The target is a bacterial mRNA interferase toxin of the RelE/StbE family, the toxic half of a toxin-antitoxin pair. The binder is a nanobody, and its residues are numbered sequentially along the chain shown. Every structure here is computed, and every outcome is a predicted shift in binding, not a measured one.

Target: MIIHVHRRFKKRYVKLSPFLREKIDRVIMLFEQTPFAPSLCNHALVGALKDKRAISVTSDIRIIYEMEGEHAVVLFLDVGRHGQVYK

Starting design: QVQLQESGGGLVQPGGSLRLSCAASGRTLSIFNVGWFRQAPGKGREFVASIDGDEGSTDYTDSVKGRFTISRDNAKNTMYLQMNNLKPEDTATYYCARGGLSLDVIPEENVYHWGQGTQVTVSS

A model of the two together, with the target as the first chain:
Amino acid sequence: MIIHVHRRFKKRYVKLSPFLREKIDRVIMLFEQTPFAPSLCNHALVGALKDKRAISVTSDIRIIYEMEGEHAVVLFLDVGRHGQVYK
Amino acid sequence: QVQLQESGGGLVQPGGSLRLSCAASGRTLSIFNVGWFRQAPGKGREFVASIDGDEGSTDYTDSVKGRFTISRDNAKNTMYLQMNNLKPEDTATYYCARGGLSLDVIPEENVYHWGQGTQVTVSS
């Protein structure tokens, strides 16, 4: 799996609390090993975000990503509260 | 399983050079803050050097500045530590470390993955 991070993801990540940044790091590390681990709640998105996927960091914090070749290449697009990232 | 594998350690005379390598299998280094720690016998593990996953900014502990150079080859998923002008004080087990996506120096408590260590011995 090759992982890239979009500039929007980085911009939002660095503004989050140290606690949330640590959780995001651990979620990405779990995703790297087991992208469909139950705790990630990995699911396809619809509507304006069709062809994108989401994983859960907390009950409210999501990571939005896209993939190529069955997770051979992954781009993390965005991270933040549910209402922020689904717009 | 994911492995961080160090290599390039050994016995060297004072003033000599070594290049340590850390190859990752099953894990990417490219977006993470990565670095080297070392542990001398009877001492705690100490930070040596780090390289940022984003812009490639480097940081070094004071005792190695100007002698050691950290670098990363993302195409090979490998990190390096070039150690020049080695001193007996540099004798230690050197550990490859992968931190998070943070742009800061890697504190030891924020290391998520450790290599097994490689021995560097500087002795005449």
């Amino acid at each position: 799996m090759i992982i890239h991070v979009h500039r929007r993801f980085k911009k939002r990540y660095v503004k989050l609390s140290p606690f949330l940044r640590e959780k995001i790091d651990r979620v990405i590390m779990l995703f790297e090993q087991t992208p469909f681990a139950p705790s990630l709640c990995n699911h396809a998105l619809v509507g304006a975000l069709k062809d994108k996927r989401a994983i859960s960091v907390t009950s409210d914090i999501r990571i939005i990503y896209e993939m190529e070749g069955e997770h051979a290449v992954v781009l993390f697009l965005d991270v933040g509260r549910h209402g922020q990232v689904y717009k | 399983q994911v492995q961080l594998q160090e290599s390039g350690g050994g016995l060297v005379q004072p003033g000599g050079s070594l290049r340590l390598s850390c190859a990752a299998s099953g894990r990417t280094l490219s977006i993470f803050n990565v670095g080297w720690f070392r542990q001398a016998p009877g001492k705690g593990r100490e930070f040596v050097a780090s390289i940022d996953g984003d812009e490639g900014s480097t940081d070094y502990t004071d005792s190695v500045k100007g002698r050691f150079t950290i670098s990363r080859d993302n195409a090979k998923n490998t990190m390096y530590l070039q150690m020049n002008n080695l001193k007996p004080e540099d004798t230690a087990t050197y550990y490859c470390a992968r931190g998070g996506l943070s742009l800061d120096v890697i504190p030891e408590e924020n290391v998520y993955h450790w290599g097994q260590g490689t021995q560097v011995t500087v002795s005449s």

In the model, the starting design sits on a surface built from the target's first strand and several of its helices. The first binding loop, CDR1, lies along the strand and the far end of a long helix: the binder's I31 packs against the target's I3 and V5, F32 against M29, and R27 forms a salt bridge with E32. G26 and T28 add hydrogen bonds from their backbones to Q33 and E32. From CDR2, D54 reaches K10 of the target in a second salt bridge. CDR3 covers the middle. There, L101 packs on F9 and Y13 and its backbone hydrogen-bonds to D25, Y112 spreads over E22, D25, R26 and M29 with a hydrogen bond to D25, H113 also touches M29, and R98 pairs with E32.

## F32H

This mutant changed a single CDR1 residue, F32, to histidine. The calculation strongly disfavored it, so the working design stayed as it was. F32 had packed its ring on the target's M29, and the model found no placement for H32 that could be trusted. A likely reason is polarity: histidine is a smaller, more polar ring, less at home against a greasy methionine.

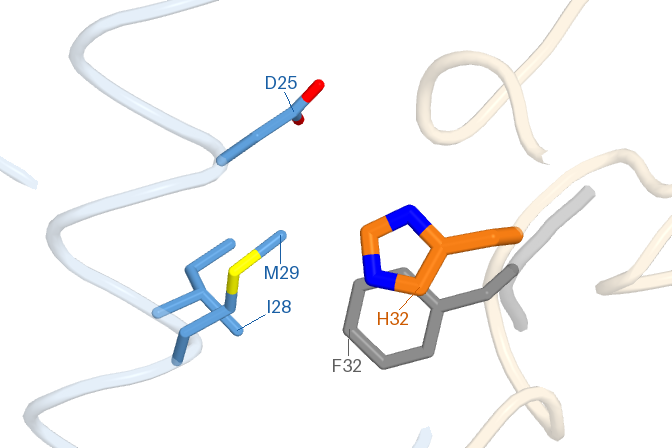
F32H, with the old side chain in gray, the new one in orange and the target's D25, I28 and M29 in blue. These views use one predicted model apiece and draw its polar contacts as dashes; the discussion ignores those that don't recur across predictions.

## G26H/R27K/R98H

Two CDR1 residues and one in CDR3 changed together. By the model, this mutant was about as likely to bind as the working design, which was kept. All three positions lost their contacts: G26 its backbone hydrogen bond to Q33, and R27 and R98 their salt bridges with E32. The binder also shifted on the target, bringing its L29 against I28, M29 and E32. That new packing may have offset the losses, though the contacts can't prove it.

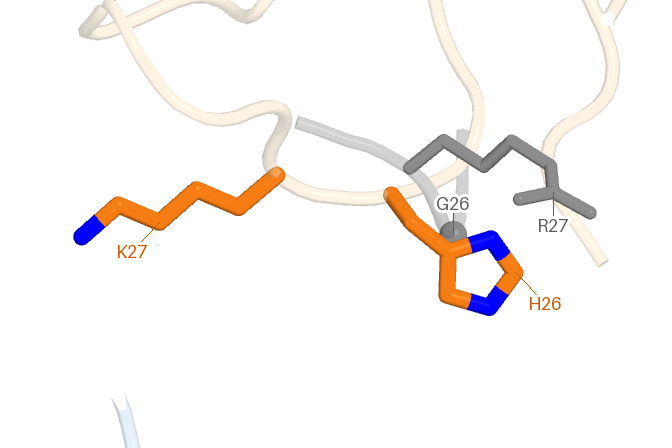
R27K and G26H, with the old binder laid onto the new pose and no target residue close enough to be drawn.

## G53W/D54L/Y112Q

Here two neighbors in CDR2 changed along with a tyrosine in CDR3. The mutant is predicted to weaken binding, and it was not carried forward. G53 had no steady contact to lose, but D54 held K10 through a salt bridge and Y112 covered E22, D25, R26 and M29. None of the replacements could be placed with confidence. Losing a charge partner for K10 and an aromatic ring from CDR3 would fit the result, but the three mutations can't be separated.

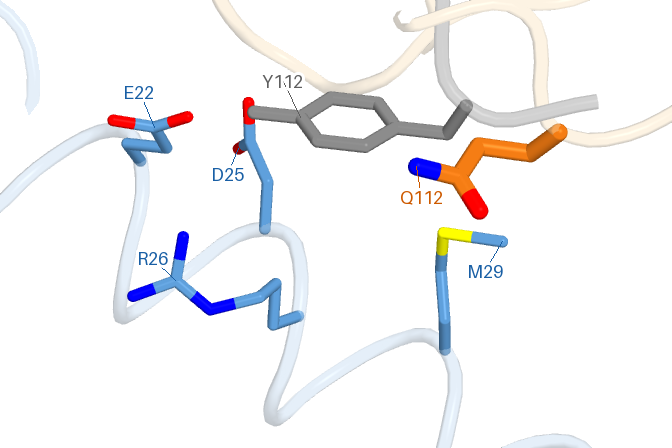
Y112Q beside the target's E22, D25, R26 and M29.

## I31V/S102G/Y112F

Three mild changes came next: a slightly smaller aliphatic residue in CDR1, a serine trimmed to glycine in CDR3, and a tyrosine stripped of its hydroxyl. The calculation saw no real difference, and the working design stayed in place. V31 kept I3 but lost V5, G102 only grazed Y13 and V14, and F112 moved onto R21 and E22. The whole binder had shifted, losing the salt bridge from R98 to E32 while L29 gained I28, M29 and E32. Gains and losses seem to have roughly balanced.

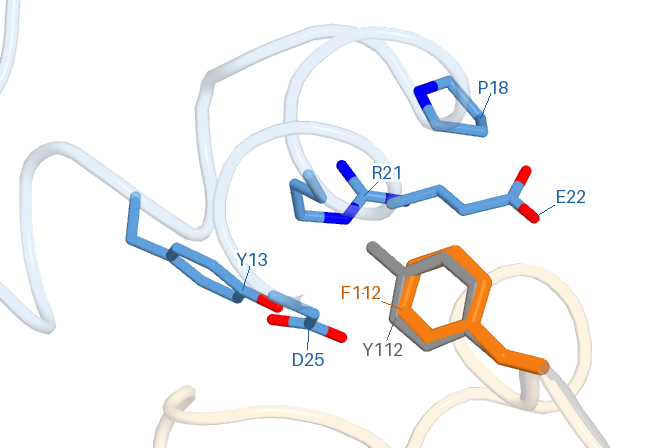
Y112F, with the old binder laid onto the new pose, near the target's Y13, P18, R21, E22 and D25.

## F32L/L101I/S102T

This mutant swapped one greasy residue for another at two positions and enlarged S102 to threonine. It is less likely to bind, by the model, and was set aside. F32 had packed on M29, L101 had packed on F9 and Y13, and S102 had made only slight contact with Y13. The new side chains had no reliable placement. All three mutations kept much of the original chemistry, so shape may matter here as well as greasiness, but no one of them can be singled out.

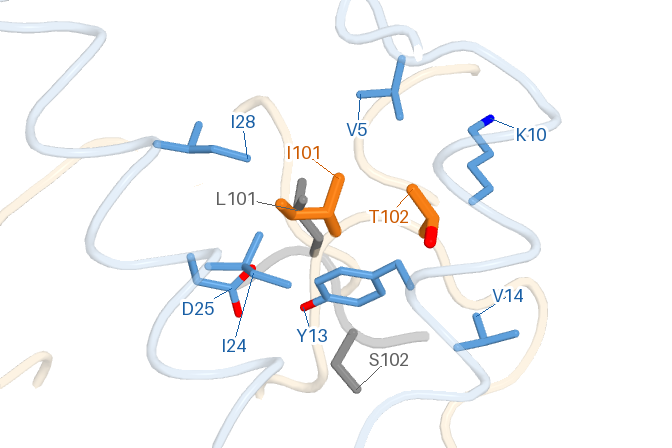
L101I and S102T near the target's V5, K10, Y13, V14, I24, D25 and I28.

## G26N/R27N

Both mutations put asparagine at the start of CDR1. Predicted binding was essentially unchanged, and the working design was kept. N26 gave up the backbone hydrogen bond to Q33 for a glancing contact with M1, while N27 replaced the salt bridge to E32 with a hydrogen bond to the same residue. Hydrogen bonds from T28 to E32 and from Y112 to D25 also disappeared. Keeping a polar link to E32 may have softened the loss of charge.

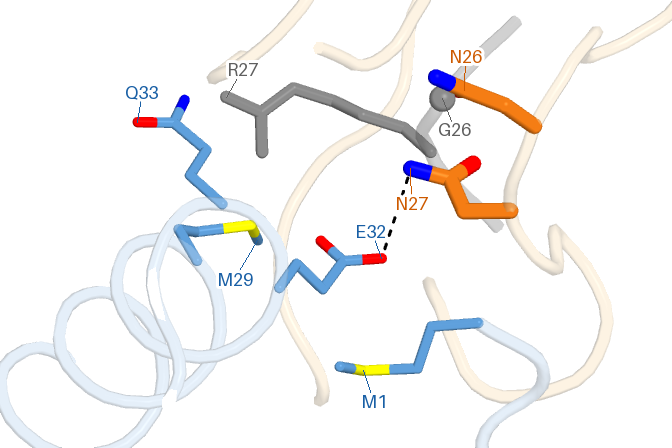
R27N and G26N near the target's M1, M29, E32 and Q33.

## I31N/N110R

A greasy CDR1 residue became polar, and a CDR3 asparagine became a long, positively charged arginine. This pair is predicted to strengthen binding and became the new working design. N31 kept V5 but lost I3, while R110 packed on E22, where N110 had touched nothing steadily. Nearby, the side chain of T28 gained hydrogen bonds to the backbone of M1 and I3, and F32 reached I3. R110 placing positive charge beside an acidic residue is a plausible source of the gain, though the pair was not split.

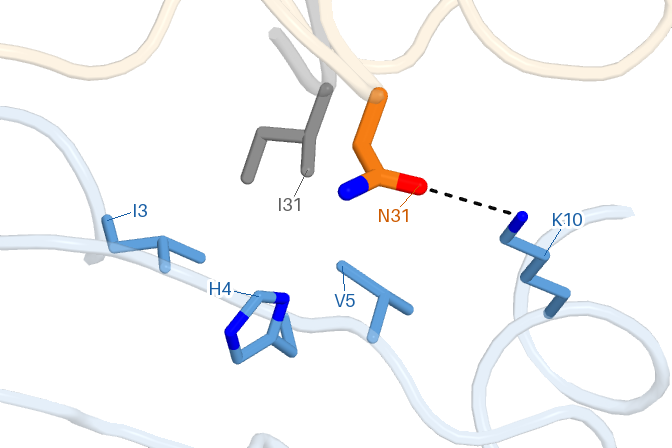
I31N near the target's I3, H4, V5 and K10.

## D104G

The next mutant had one change, an aspartate in CDR3 replaced by glycine. It was favored by the calculation and carried forward. Neither D104 nor G104 makes steady contact with the target, so the effect must be indirect. The one visible gain is a hydrogen bond from the binder's S102 to the target's Y13. Glycine is more flexible than aspartate, which may let the loop settle better, but the contacts alone don't settle the matter.

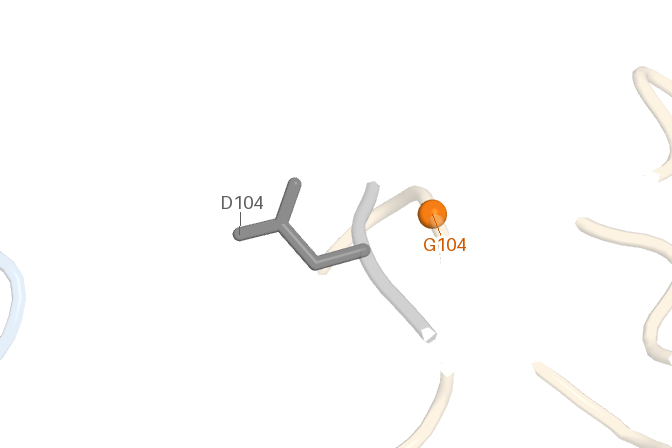
D104G, with no target residue close enough to be drawn.

## G26R/F32T/D54G

This mutant put a large charged residue at G26, a small polar one at F32, and removed the side chain of D54. Predicted binding fell sharply, and the working design stayed. G26 had only brushed M1, but F32 was now packed on I3, I28 and M29, and D54 still paired with K10. No replacement had a dependable position. The loss of F32's broad greasy contact is a reasonable suspect, with the missing charge at position 54 another.

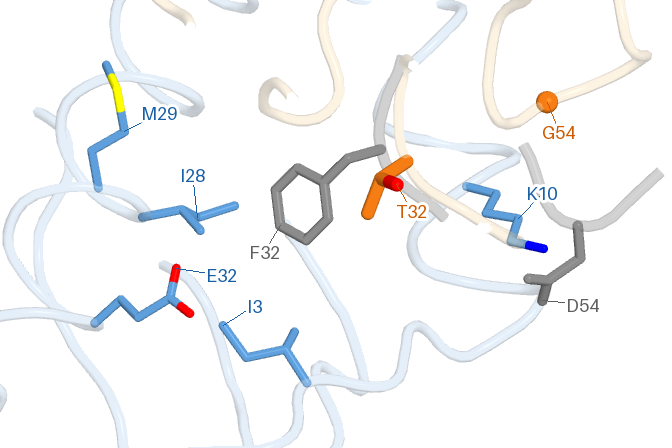
F32T and D54G near the target's I3, K10, I28, M29 and E32.

## R27F/N31V/R98K

Two CDR1 residues turned greasy while an arginine in CDR3 became lysine. The mutant was far less likely to bind, by the model, and was dropped. K98 kept the salt bridge with E32, and V31 still packed on V5, though N31's hydrogen bond to K10 was gone. F27, by contrast, lost its salt bridge and only skimmed M1 and E32, and F32 came away from M29. Swapping a charge for a greasy ring beside acidic E32 may have hurt most, but the trio leaves that open.

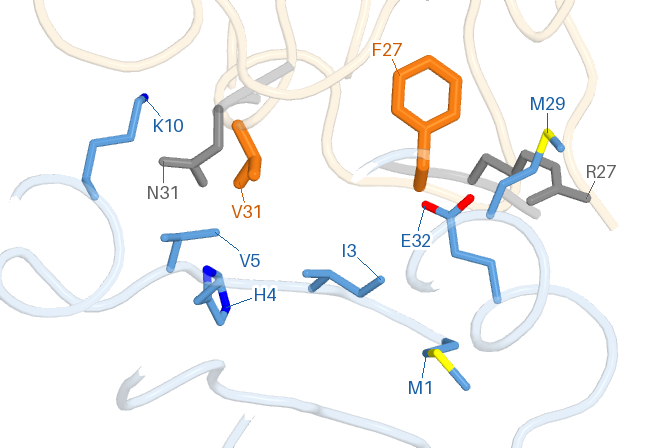
N31V and R27F near the target's M1, I3, H4, V5, K10, M29 and E32.

## N31V/S102G/Y112F

These mutations gave positions 31, 102 and 112 the same residues as the earlier I31V/S102G/Y112F mutant, now in a different background. This time the calculation favored them, and the mutant became the working design. V31 packed on I3, H4 and V5, where N31 had touched only V5 and hydrogen-bonded to K10. G102 kept its backbone hydrogen bond to Y13 without the serine's extra one, and F112 held D25, R26 and M29 just as Y112 had. R110 switched its salt bridge from E22 to D25. Valine's greasy fit on the strand is the clearest gain, though credit belongs to the set.

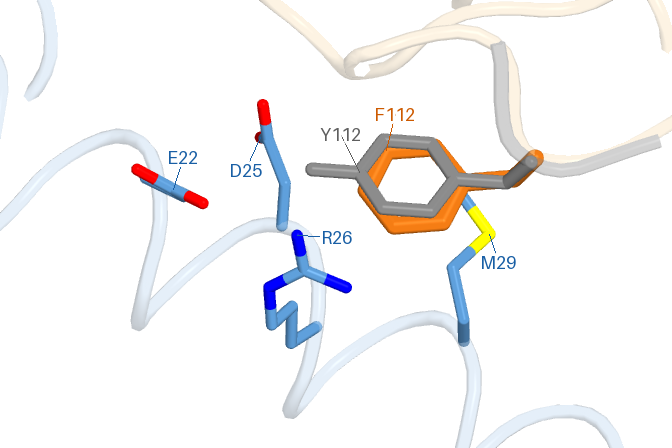
Y112F near the target's E22, D25, R26 and M29.

## V31I/R110M

One mutation lengthened V31 by a carbon, and the other replaced a charged CDR3 side chain with a greasy one. Together they are predicted to weaken binding, so neither was kept. I31 still packed on I3 and V5 but lost H4, and F32 let go of I3. M110 stayed against E22 but could not keep R110's salt bridge with D25. That lost charge is a sensible explanation, with the tighter fit at position 31 a possible contributor.

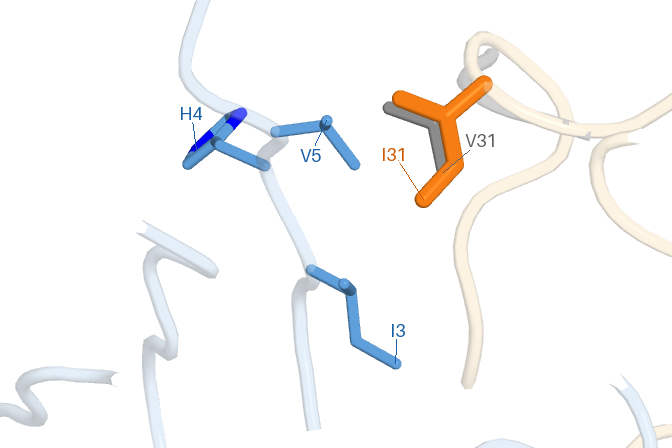
V31I beside the target's I3, H4 and V5.

## G26V/L101Q/F112Q

This mutant added bulk at G26 and put polar glutamine at two greasy CDR3 positions. It was strongly disfavored by the calculation, and the working design was untouched. L101 had packed on F9, Y13 and I28, with backbone hydrogen bonds to K10 and D25, while F112 lay on D25, R26 and M29. None of the new residues had a trustworthy position. Polar side chains are a poor match for the greasy pocket around L101, which probably accounts for part of the drop.

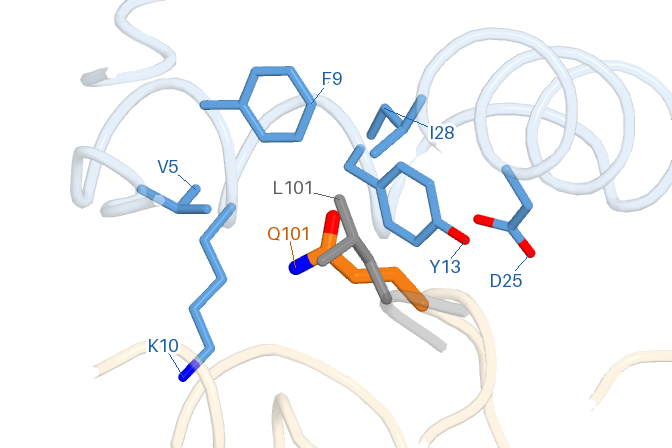
L101Q near the target's V5, F9, K10, Y13, D25 and I28.

## R27N/L101I

An arginine in CDR1 became asparagine, and a CDR3 leucine became its branched isomer. The model predicted a large loss of binding, and the pair was rejected. The contacts don't explain why. I101 kept every contact L101 had made, and N27 even gained hydrogen bonds to E32 and to the backbone of M1. The one recorded loss was the hydrogen bond from T28 to the backbone of I3, which seems small for so large a drop.

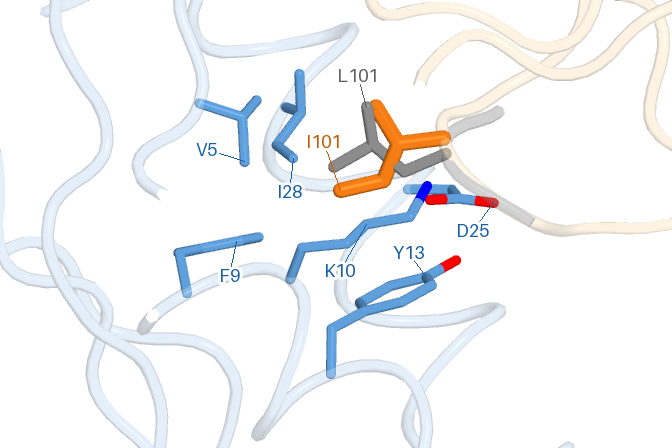
L101I near the target's V5, F9, K10, Y13, D25 and I28.

## V105E

A lone CDR3 valine became a negatively charged glutamate. Predicted binding barely moved, and the working design was kept. Neither V105 nor E105 makes steady contact with the target, which fits the flat result: this position appears to point away from the interface.

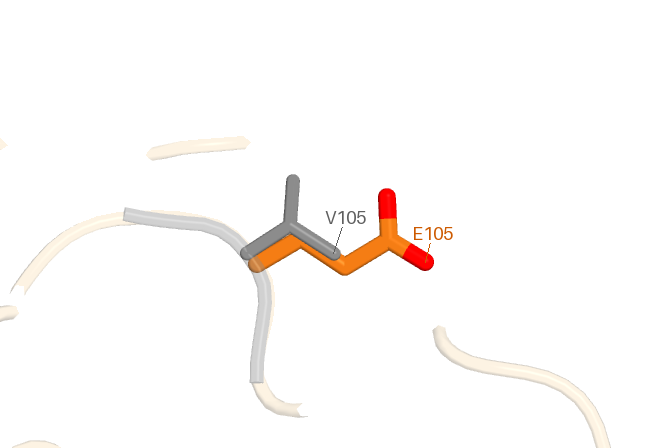
V105E, with no target residue close enough to be drawn.

## T28S

This single CDR1 mutation removed only a methyl group, since serine keeps threonine's hydroxyl. Even so, the mutant was less likely to bind, by the model, and was not adopted. T28 had hydrogen-bonded to the backbone of I3. S28 made no steady contact, and F32 lost its packing on I3 as well. The missing methyl may leave the side chain less firmly held.

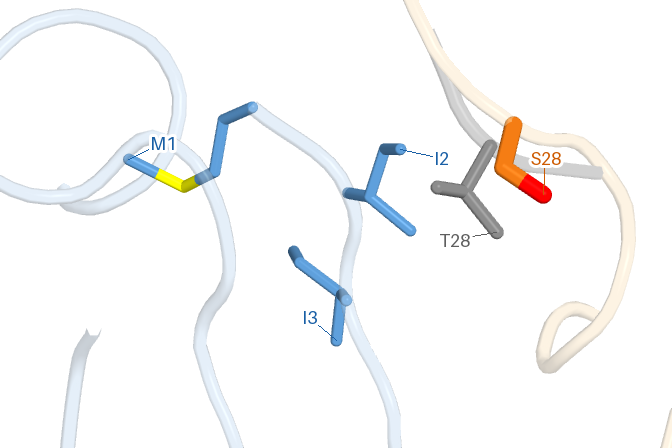
T28S near the target's M1, I2 and I3.

## D54L/S57R/R110N

Two CDR2 residues changed, along with the arginine in CDR3. The calculation disfavored the mutant, and the working design stayed. L54 actually packed on both K10 and Y13 and added a backbone hydrogen bond to K10, while R57, like S57, touched nothing steadily. N110 merely grazed E22 and lost the salt bridge to D25. Giving up charge at both 54 and 110 probably outweighed the new packing, though the shares are unknown.

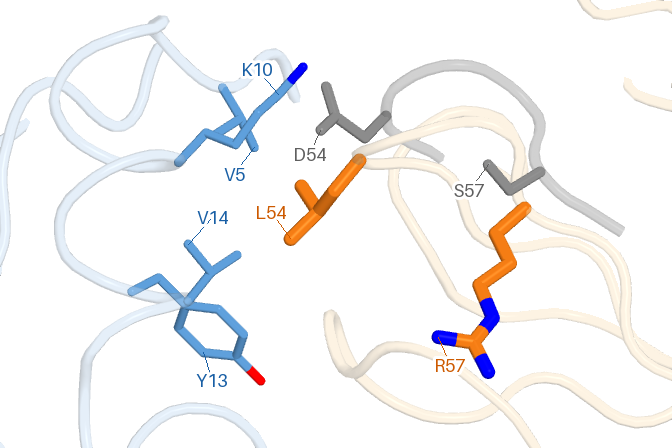
D54L and S57R near the target's V5, K10, Y13 and V14.

## V31I/F32L/R98F

The last mutant changed two neighboring greasy residues in CDR1 and replaced a CDR3 arginine with phenylalanine. It is predicted to weaken binding severely, and it was turned down. V31 had packed on I3, H4 and V5, F32 on I3, I28 and M29, and R98 had paired with E32. No new side chain could be placed reliably. Losing both F32's aromatic ring and R98's charge would fit the scale of the drop, but the mutations were never separated.

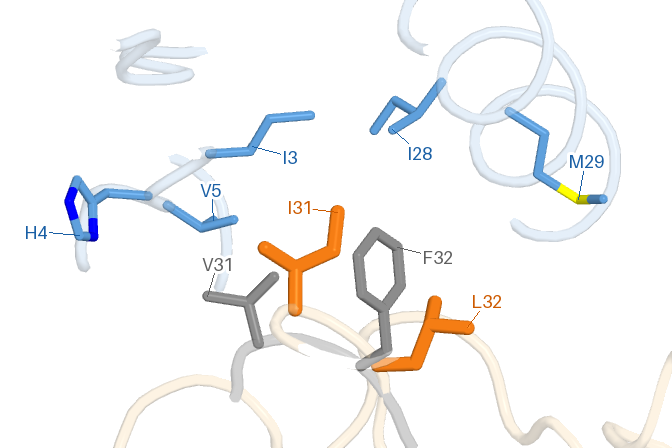
V31I and F32L near the target's I3, H4, V5, I28 and M29.

## The final design

The best design overall is therefore the N31V/S102G/Y112F mutant. Relative to the start, it carries I31V, S102G, D104G, N110R and Y112F, and it is predicted to bind far better.

Final design: QVQLQESGGGLVQPGGSLRLSCAASGRTLSVFNVGWFRQAPGKGREFVASIDGDEGSTDYTDSVKGRFTISRDNAKNTMYLQMNNLKPEDTATYYCARGGLGLGVIPEERVFHWGQGTQVTVSS

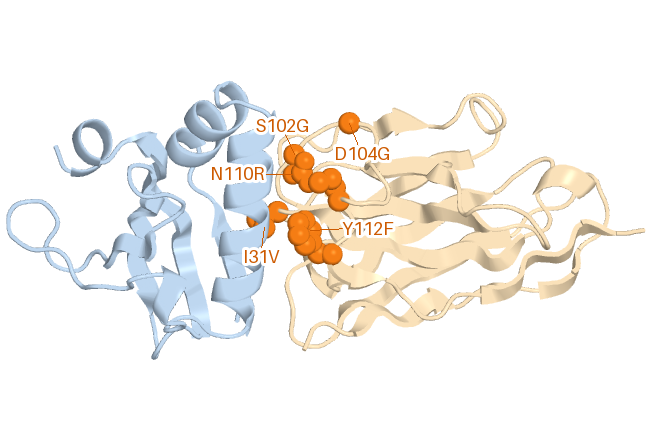
The whole final complex, with the target in pale blue, the binder in pale orange and the side chains that differ from the start as orange spheres.

## What this target wants from a binder

The predictions favor a greasy core ringed by charge. At the core, F32 lies on the target's I3, I28 and M29. Histidine there was costly on its own, and leucine and threonine appeared only in disfavored mutants, so a large aromatic looks best. L101 fills the space between F9, Y13 and I28. Glutamine and isoleucine both fared poorly there, always in company, and isoleucine did so once without losing a contact. Position 112 seems to want an aromatic ring: phenylalanine served at least as well as tyrosine, while glutamine came only with losses.

Along the strand, position 31 suits a compact greasy residue. Valine touched I3, H4 and V5 in the final design, but it also appeared in a neutral and a disfavored mutant, so its value depends on its surroundings. T28 is worth keeping, since serine alone weakened predicted binding.

Around the rim, charges should oppose the target's. Arginine at 110 faces E22 and D25, and both attempts to replace it were disfavored. D54 faces K10, and every mutant that lost it did worse. R27 and R98 face E32. Greasy replacements there came with large losses, but polar or similarly charged ones gave mixed results, so the case for arginine is softer. G26 tolerated histidine and asparagine in neutral mutants, while valine and arginine appeared only in poor ones.

Finally, residues that never touch the target can still matter. Glycine at 104 helped by itself, whereas a new charge at 105 did nothing. What the predictions advise against is polarity in the greasy core, lost charge at the rim, and the assumption that a mutation will act the same in every background.